User: The target is a DNA-binding protein from Actinomycetota, possibly just one domain of it: MSTPEELEQRFTLLTAAARYDHLRLRDALAPPTDDPDDETEPDPDARPLSREEALELLALGEVIMRKASYGRQLTVRTARATGASWTQIGAALATSKQSAWETHSRWLGEQETATGTRRHSDGEGS

The starting design is an 87-residue minibinder: SSSSSSEEDRKKVRLVKNFLKYLIRRLRRAKGPENDEVIKAVEEILKADDPGEMAFQLESLLEEFPEFFRRNPDIRYDIQLHIEYLQ

The predicted pose of the binder on its target:
């Protein structure tokens, strides 16, 4: 059984992408099985995906999307530090500049909440 | 291109040609803008017998039809996978 949660713990981004590309390539190299006149001695590189492999491919896609999104706002912070505009960041994320700004602003607030029990308020200094 | 990979090179070209033949059939059935032009370009790529040449021609195909591949990002991605496979 291949769930995103299980696969996320087994794979890094690099190894998930490699497995994903392998399965995608095998699927693309294998002709559809609905052609009864097709010669069906497939090379192992072109062996049709099993049901389990097709489900794994779907789950790997989700894992890759999740892993690629982790730390995204740290990268946005870096882009801002280099001088990137919100228009450029929005274009890189395929969103509006407003959406990019709002998402980052919300993330900054969450960072303050996650660390608000420590050193961001004057109450600790008093 | 090592001497130990000669049989593998022929296999890679053969498998990628099978994908390209299937792509041509898909594009003939689907009917869309530029499909006939892309089919003709892919038919020229089917003449390649070398993985490096085929990969170069596939990269050129992606550049020749930017609107087609923007409308068909799944096909673009599959072609990119095959370019990597040939290398």
């Amino acid at each position: 059984m291949s769930t995103p949660e299980e696969l996320e713990q087994r794979f890094t981004l690099l190894t998930a992408a490699a497995r994903y590309d392998h399965l995608r390539l095998r699927d693309a190299l294998a002709p559809p099985t609905d052609d009864p006149d097709d010669e069906t001695e497939p090379d192992p590189d072109a062996r049709p995906l099993s049901r389990e492999e097709a489900l794994e491919l779907l789950a790997l896609g989700e894992v890759i999307m999740r892993k690629a999104s982790y730390g995204r706002q740290l990268t946005v912070r870096t882009a801002r530090a280099t001088g990137a505009s919100w228009t450029q960041i929005g274009a890189a994320l395929a969103t509006s500049k407003q959406s990019a700004w709002e998402t980052h602003s919300r993330w900054l607030g969450e960072q303050e909440t996650a660390t608000g029990t420590r050193r961001h308020s004057d109450g600790e200094g008093s | 291109s090592s001497s130990s990979s000669s049989e593998e090179d022929r296999k890679k070209v053969r498998l990628v040609k099978n994908f390209l033949k299937y792509l041509i059939r898909r594009l003939r059935r689907a009917k869309g803008p530029e499909n006939d032009e892309v089919i003709k370009a892919v038919e020229e790529i089917l003449k390649a017998d070398d993985p490096g040449e085929m990969a170069f021609q596939l990269e050129s195909l992606l550049e020749e039809f930017p609107e087609f591949f923007r409308r068909n990002p799944d096909i673009r991605y599959d072609i990119q996978l095959h370019i990597e496979y040939l290398q």

How does it sit on the target?

Advisor: It has no reliable placement, so its residues have no assignable target contacts. All structures and binding outcomes here are computed, not measured, and may be mistaken.

User: What does p.Leu15His do in the binder's first helix?

Advisor: Leu15 has no known partner. The variant underperforms the start in silico and remains unplaced, leaving no contacts to explain why.

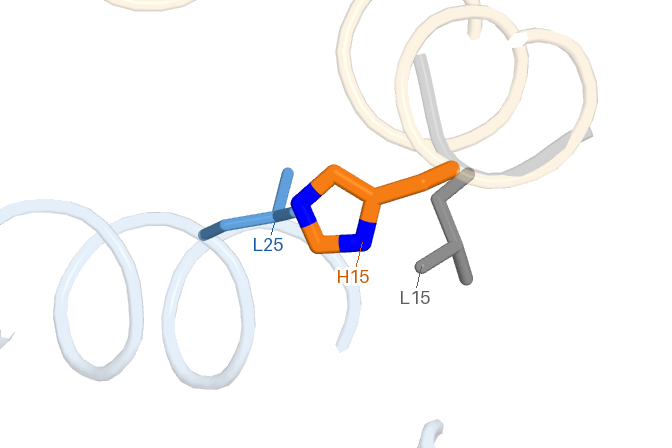
Close-up of p.Leu15His near target Leu25, with the old side chain gray, the new one orange and target residues blue. The close-ups each come from a single predicted structure, whose polar contacts are dashed; a bond that most other predictions lack is treated as absent in the text.

User: And p.Leu15Lys?

Advisor: Replacing the same leucine with lysine also underperforms in silico. A positive charge here brings no settled pose.

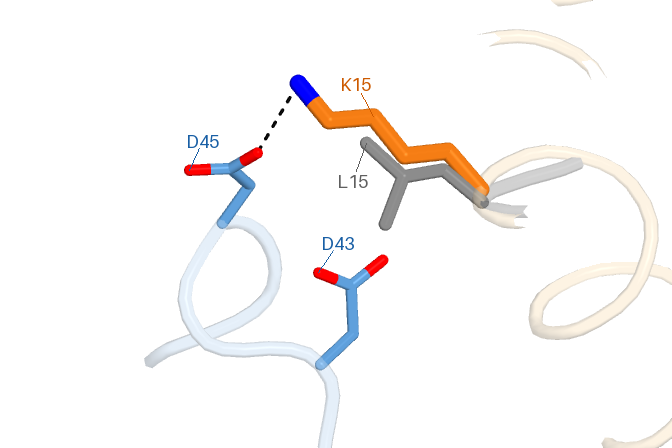
p.Leu15Lys with target Asp43 and Asp45.

User: What about p.Tyr22Phe together with p.Leu81Ser?

Advisor: These positions, in helices 1 and 5, have no defined contacts yet. In silico, the pair underperforms the start. Docking stays uncertain, and the two effects cannot be separated.

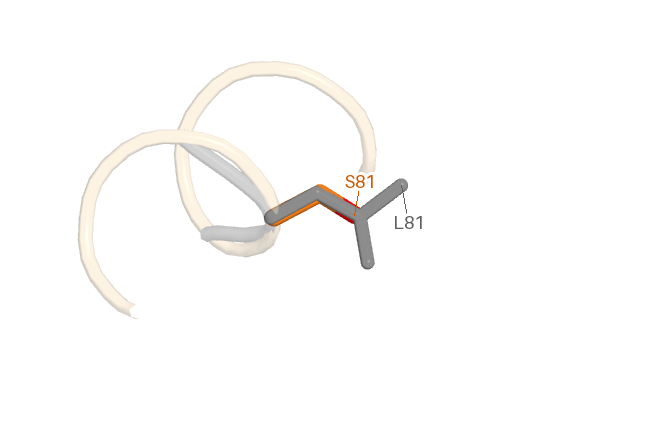
p.Leu81Ser, with no target residue near enough to show.

User: How does p.Tyr22Val fare?

Advisor: Tyr22 still has no assigned partner, and the variant underperforms in silico. Valine is much smaller, but without a dependable pose the cause is unclear.

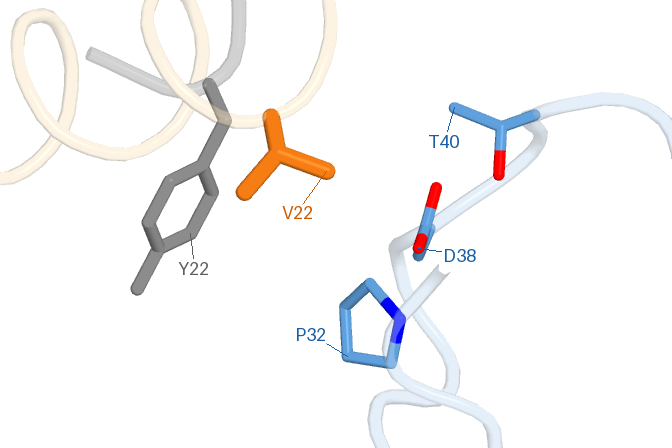
p.Tyr22Val with target Pro32, Asp38 and Thr40.

User: And p.Leu15Met?

Advisor: With the unplaced leucine changed to methionine, the variant outperforms the start in silico and becomes the best design so far. A pose emerges, with Met15 against target Leu29, Asp45 and Ala46. Its flexible, nonpolar chain probably fits there better than branched leucine or the more polar histidine and lysine.

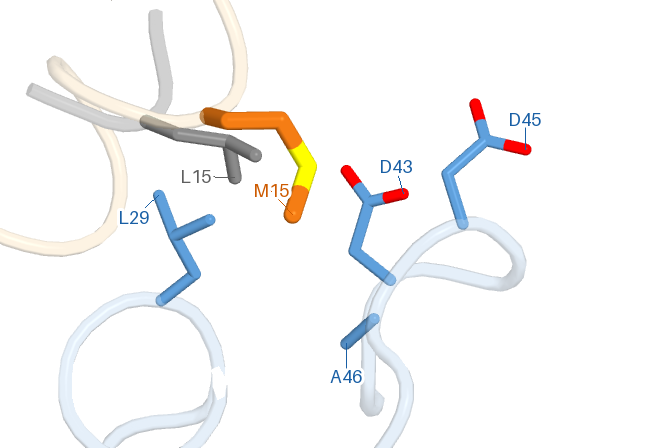
p.Leu15Met with target Leu29, Asp43, Asp45 and Ala46.

User: With Met15 kept, what does p.Tyr85Arg do?

Advisor: Tyr85, in helix 5, rests on target Leu25 and Leu29. Arginine underperforms the best design so far by a wide margin in silico. The pose becomes unreliable, plausibly because a charged group is a poor cover for two leucines.

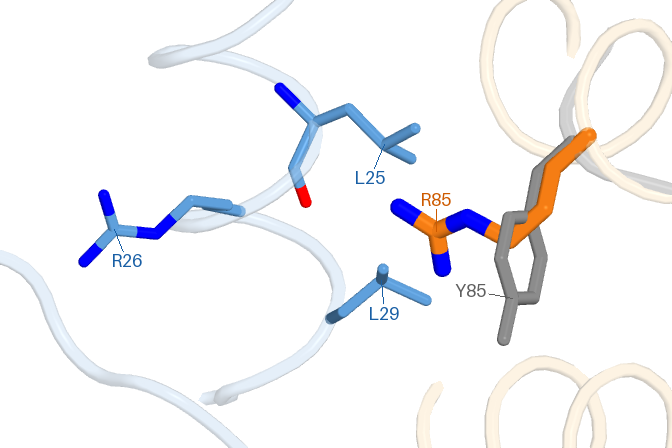
p.Tyr85Arg with target Leu25, Arg26 and Leu29.

User: What about p.Leu81Ser alone?

Advisor: Leu81 now nestles against target Asp21, Arg24 and Leu25. The variant underperforms badly in silico and loses its clear placement. Serine is probably too small and polar to fill that space.

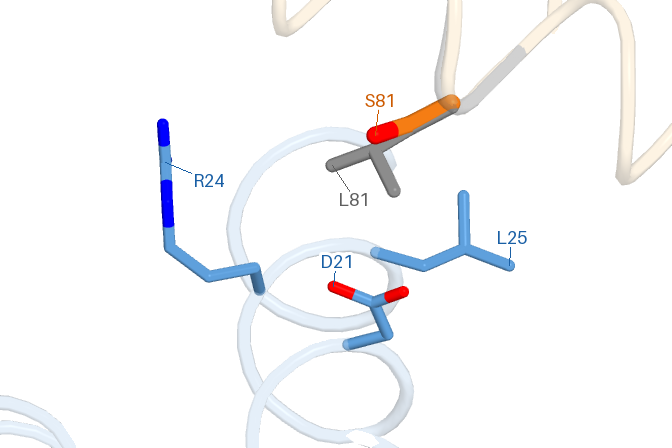
p.Leu81Ser with target Asp21, Arg24 and Leu25.

User: And p.Arg14Lys?

Advisor: Arg14, in helix 1, forms salt bridges with Asp43 and Asp45 in a target loop. In silico, lysine greatly underperforms, and no firm pose remains. Charge alone seems insufficient: arginine's broad guanidinium group may be needed to span both aspartates.

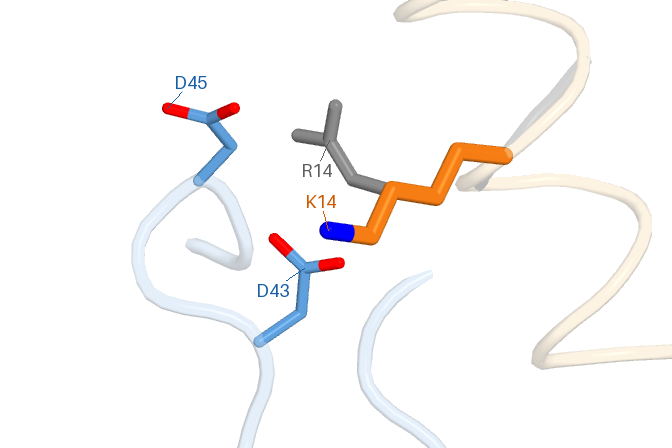
p.Arg14Lys with target Asp43 and Asp45.

User: What happens with p.Phe19Tyr?

Advisor: Phe19, also in helix 1, only grazes target Ala28. Tyrosine outperforms it in silico, making this the best design so far. The ring now packs against Ala28, and that closer fit may explain the gain, since the hydroxyl shows no hydrogen bond to the target.

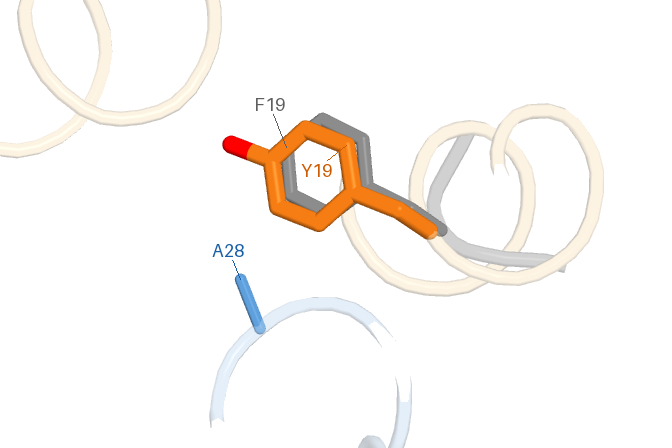
p.Phe19Tyr with target Ala28.

User: With Tyr19 carried forward, what of p.Arg25Leu plus p.Tyr77Trp?

Advisor: Arg25, in helix 1, makes a salt bridge with target Asp38. Tyr77, in helix 5, lies against target Tyr20 and Arg24 and hydrogen-bonds to Asp21. Together the replacements underperform severely in silico, leaving the pose uncertain. Both remove polar links, so this variant cannot apportion blame.

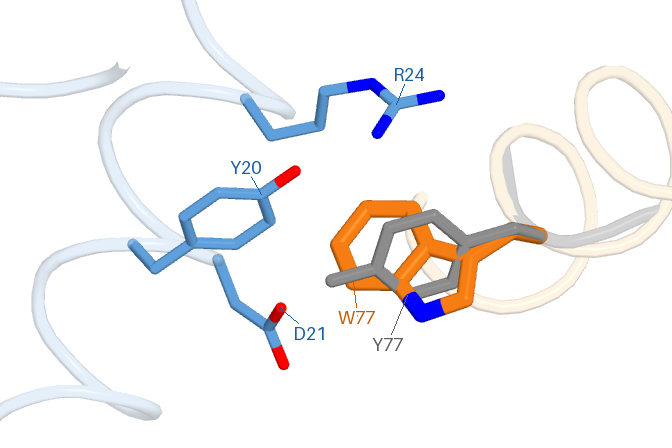
p.Tyr77Trp with target Tyr20, Asp21 and Arg24.

User: And p.Asp78Asn?

Advisor: Asp78, in helix 5, forms a salt bridge with target Arg24. The variant heavily underperforms in silico and has no trustworthy placement. Asparagine is similar in size but neutral, which suggests that the negative charge matters.

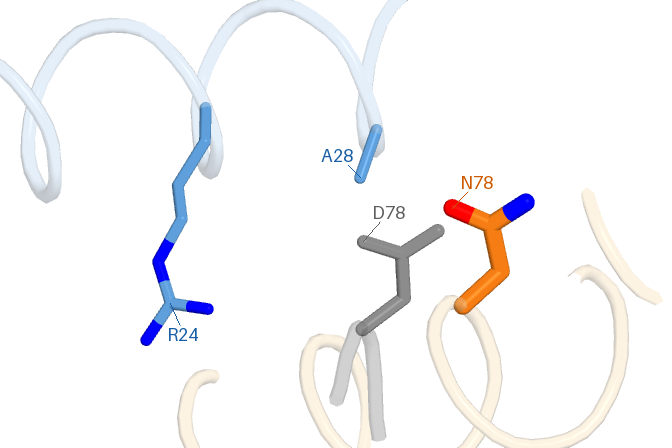
p.Asp78Asn with target Arg24 and Ala28.

User: How about p.Tyr77Ser?

Advisor: This removes the ring that touches target Tyr20, Asp21 and Arg24, and it underperforms sharply in silico. Ser77 merely brushes Arg24. Binder Tyr19, Leu81 and His82 also lose their packing on target Ala28, Asp21 and Leu25, respectively, so the ring may brace the wider interface.

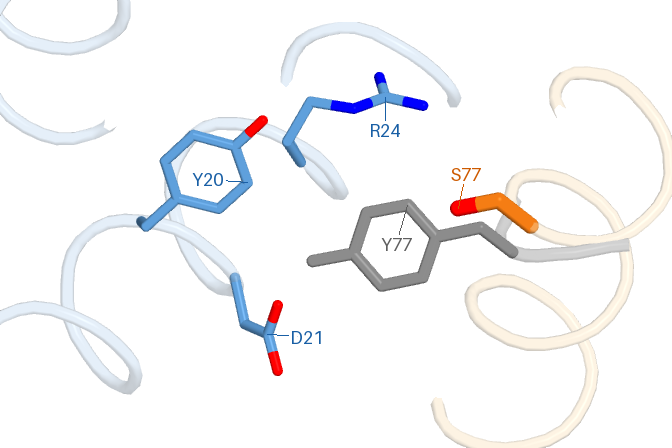
p.Tyr77Ser with target Tyr20, Asp21 and Arg24.

User: What does p.Arg25Leu do by itself?

Advisor: Arg25 pairs with target Asp38, and leucine underperforms it greatly in silico. The pose is again unresolved, probably for want of that salt bridge. This replacement could alone account for the earlier pair's result, so tryptophan's effect at 77 remains unknown.

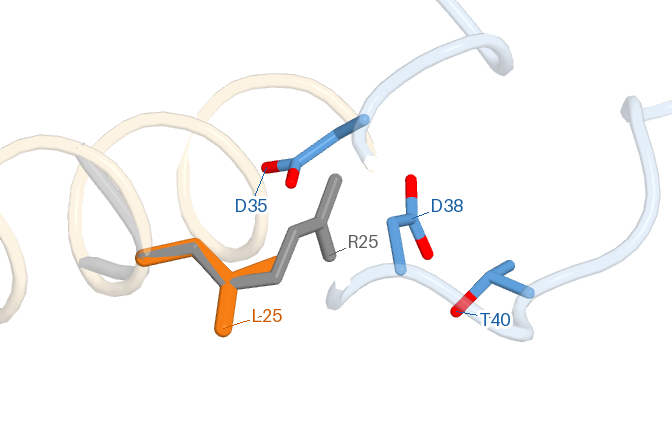
p.Arg25Leu with target Asp35, Asp38 and Thr40.

User: And p.Arg29Lys with p.His82Met?

Advisor: Arg29, in helix 1, scarcely reaches target Asp35, while His82, in helix 5, sits on target Leu25 and Leu29. The pair outperforms the best design so far in silico and takes its place. Lys29 forms a salt bridge with Asp35, Met82 adds Ala28 to the leucine contacts, and binder Asp74 gains a hydrogen bond to target Arg24 involving the backbone. Better charge pairing, fuller nonpolar packing or both could be responsible.

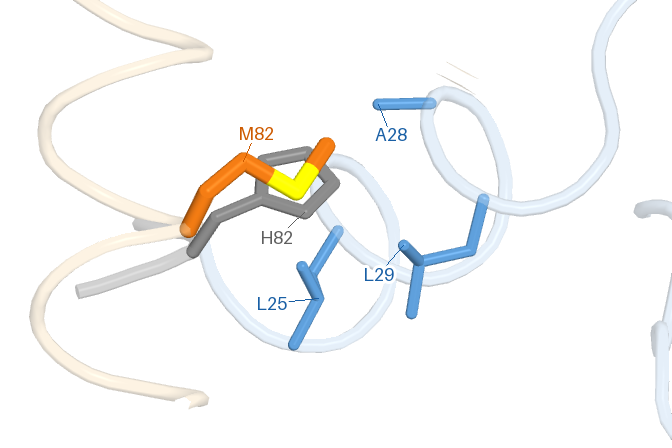
p.His82Met with target Leu25, Ala28 and Leu29.

User: With both retained, how does p.Tyr77Ser fare?

Advisor: Tyr77 still packs against target Tyr20 and Arg24 and bonds to Asp21. Serine underperforms in silico, though by less than before. It hardly touches Arg24, and binder Tyr19 and Asp74 lose their contacts with target Ala28 and Arg24. Binder Glu84 also ends up near target Asp21, where like charges may repel.

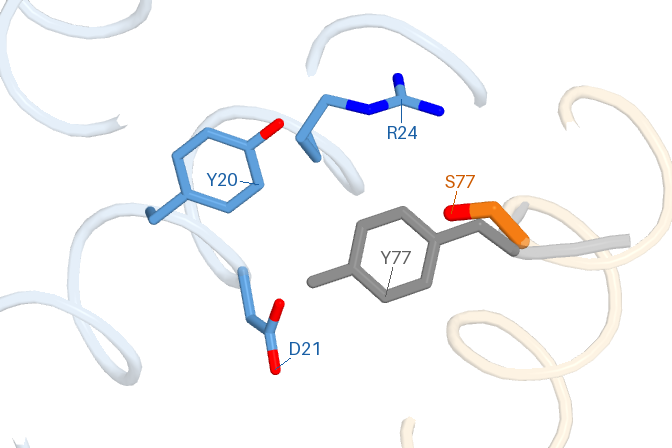
p.Tyr77Ser with target Tyr20, Asp21 and Arg24.

User: What about p.Arg14Leu with p.Arg25His?

Advisor: Arg14 bridges target Asp43 and Asp45, and Arg25 both packs and pairs with target Asp38. In silico, this variant underperforms by a large margin. Neither new residue holds a steady contact. Binder Lys11 gains a salt bridge with target Asp45, but Met15 leaves that residue, and binder Asn18 and Asp74 lose hydrogen bonds to target Asp43 and Arg24. Removing both charges probably loosens the acidic loop, though their shares are unknown.

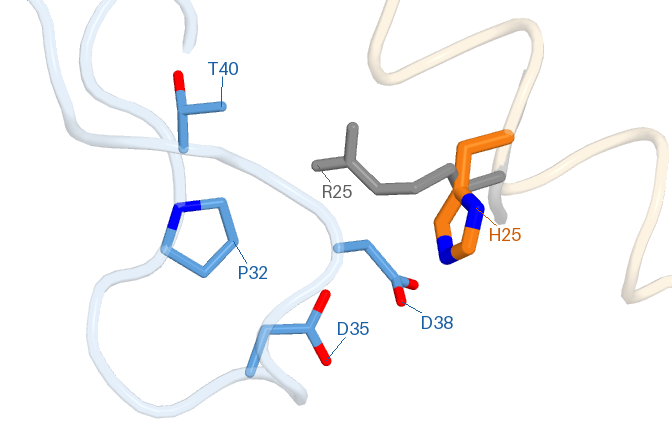
p.Arg25His with target Pro32, Asp35, Asp38 and Thr40.

User: And p.Tyr19Asp?

Advisor: Tyr19 leans on target Ala28. Aspartate underperforms drastically in silico, with no convincing pose. It likely loses the ring's packing while putting a charge against a nonpolar spot.

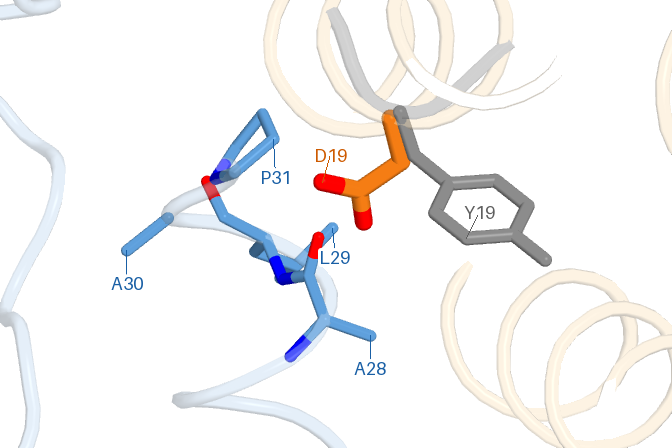
p.Tyr19Asp with target Ala28, Leu29, Ala30 and Pro31.

User: What does p.Tyr77Asp do?

Advisor: It replaces the tyrosine that engages target Tyr20, Asp21 and Arg24, and it strongly underperforms in silico. The binder sits differently, with no lasting contact from Asp77. As with serine, losing the ring probably matters, and target Asp21 may also repel the new charge.

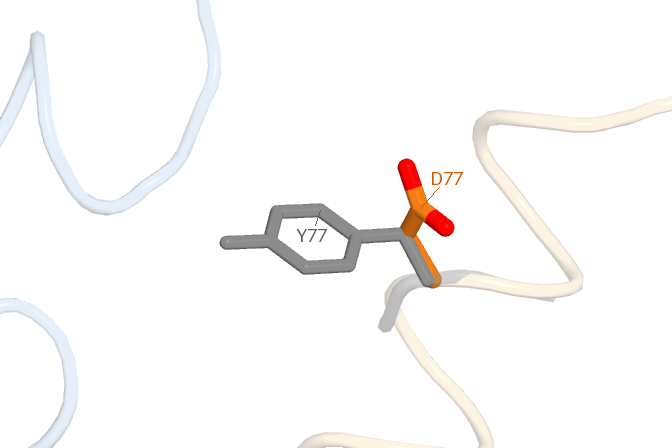
p.Tyr77Asp, with no target residue near enough to show.

User: Which design is best overall?

Advisor: The one carrying p.Leu15Met, p.Phe19Tyr, p.Arg29Lys and p.His82Met. It far outperforms the start in silico, and its interface is predicted with confidence.

Its sequence is: SSSSSSEEDRKKVRMVKNYLKYLIRRLRKAKGPENDEVIKAVEEILKADDPGEMAFQLESLLEEFPEFFRRNPDIRYDIQLMIEYLQ

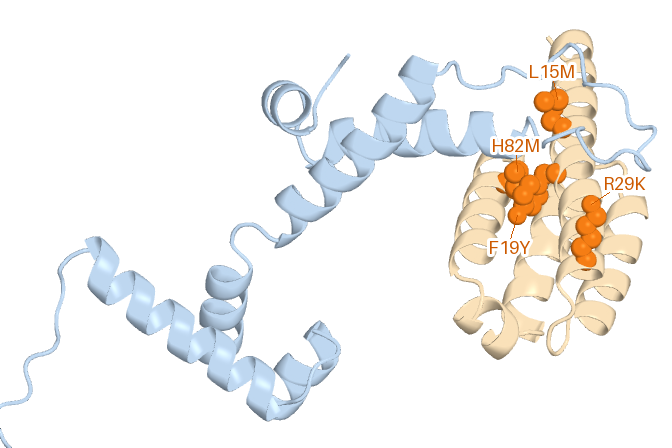
The final complex, with the target pale blue, the binder pale orange and side chains that differ from the start as orange spheres.

User: What does this target want from a binder?

Advisor: The predictions favor nonpolar packing flanked by matched charges, supplied by binder helices 1 and 5.

The target's helical Leu25, Ala28 and Leu29 form a patch covered by binder Met15, Tyr19, Leu81, Met82 and Tyr85, so sizeable nonpolar or aromatic side chains are favored there. Beside it, binder Tyr77 offers a ring to target Tyr20 and Arg24 and a hydrogen bond to Asp21, while binder Asp78 supplies a negative charge for target Arg24.

The target's acidic loop favors positive partners: binder Arg14 for Asp43 and Asp45, Arg25 for Asp38, and Lys29 for Asp35, although Lys29 appears only alongside Met82. Binder Lys11, Asn18 and Tyr22 add contacts with target Asp45, Asp43 and Pro31–Pro32, respectively.

In the binder, the predictions argue against histidine or lysine at 15, aspartate at 19, arginine at 85, small polar residues at 77 or 81, and neutralizing 25 or 78. Even lysine for arginine at 14 is disfavored, so shape appears to matter alongside charge.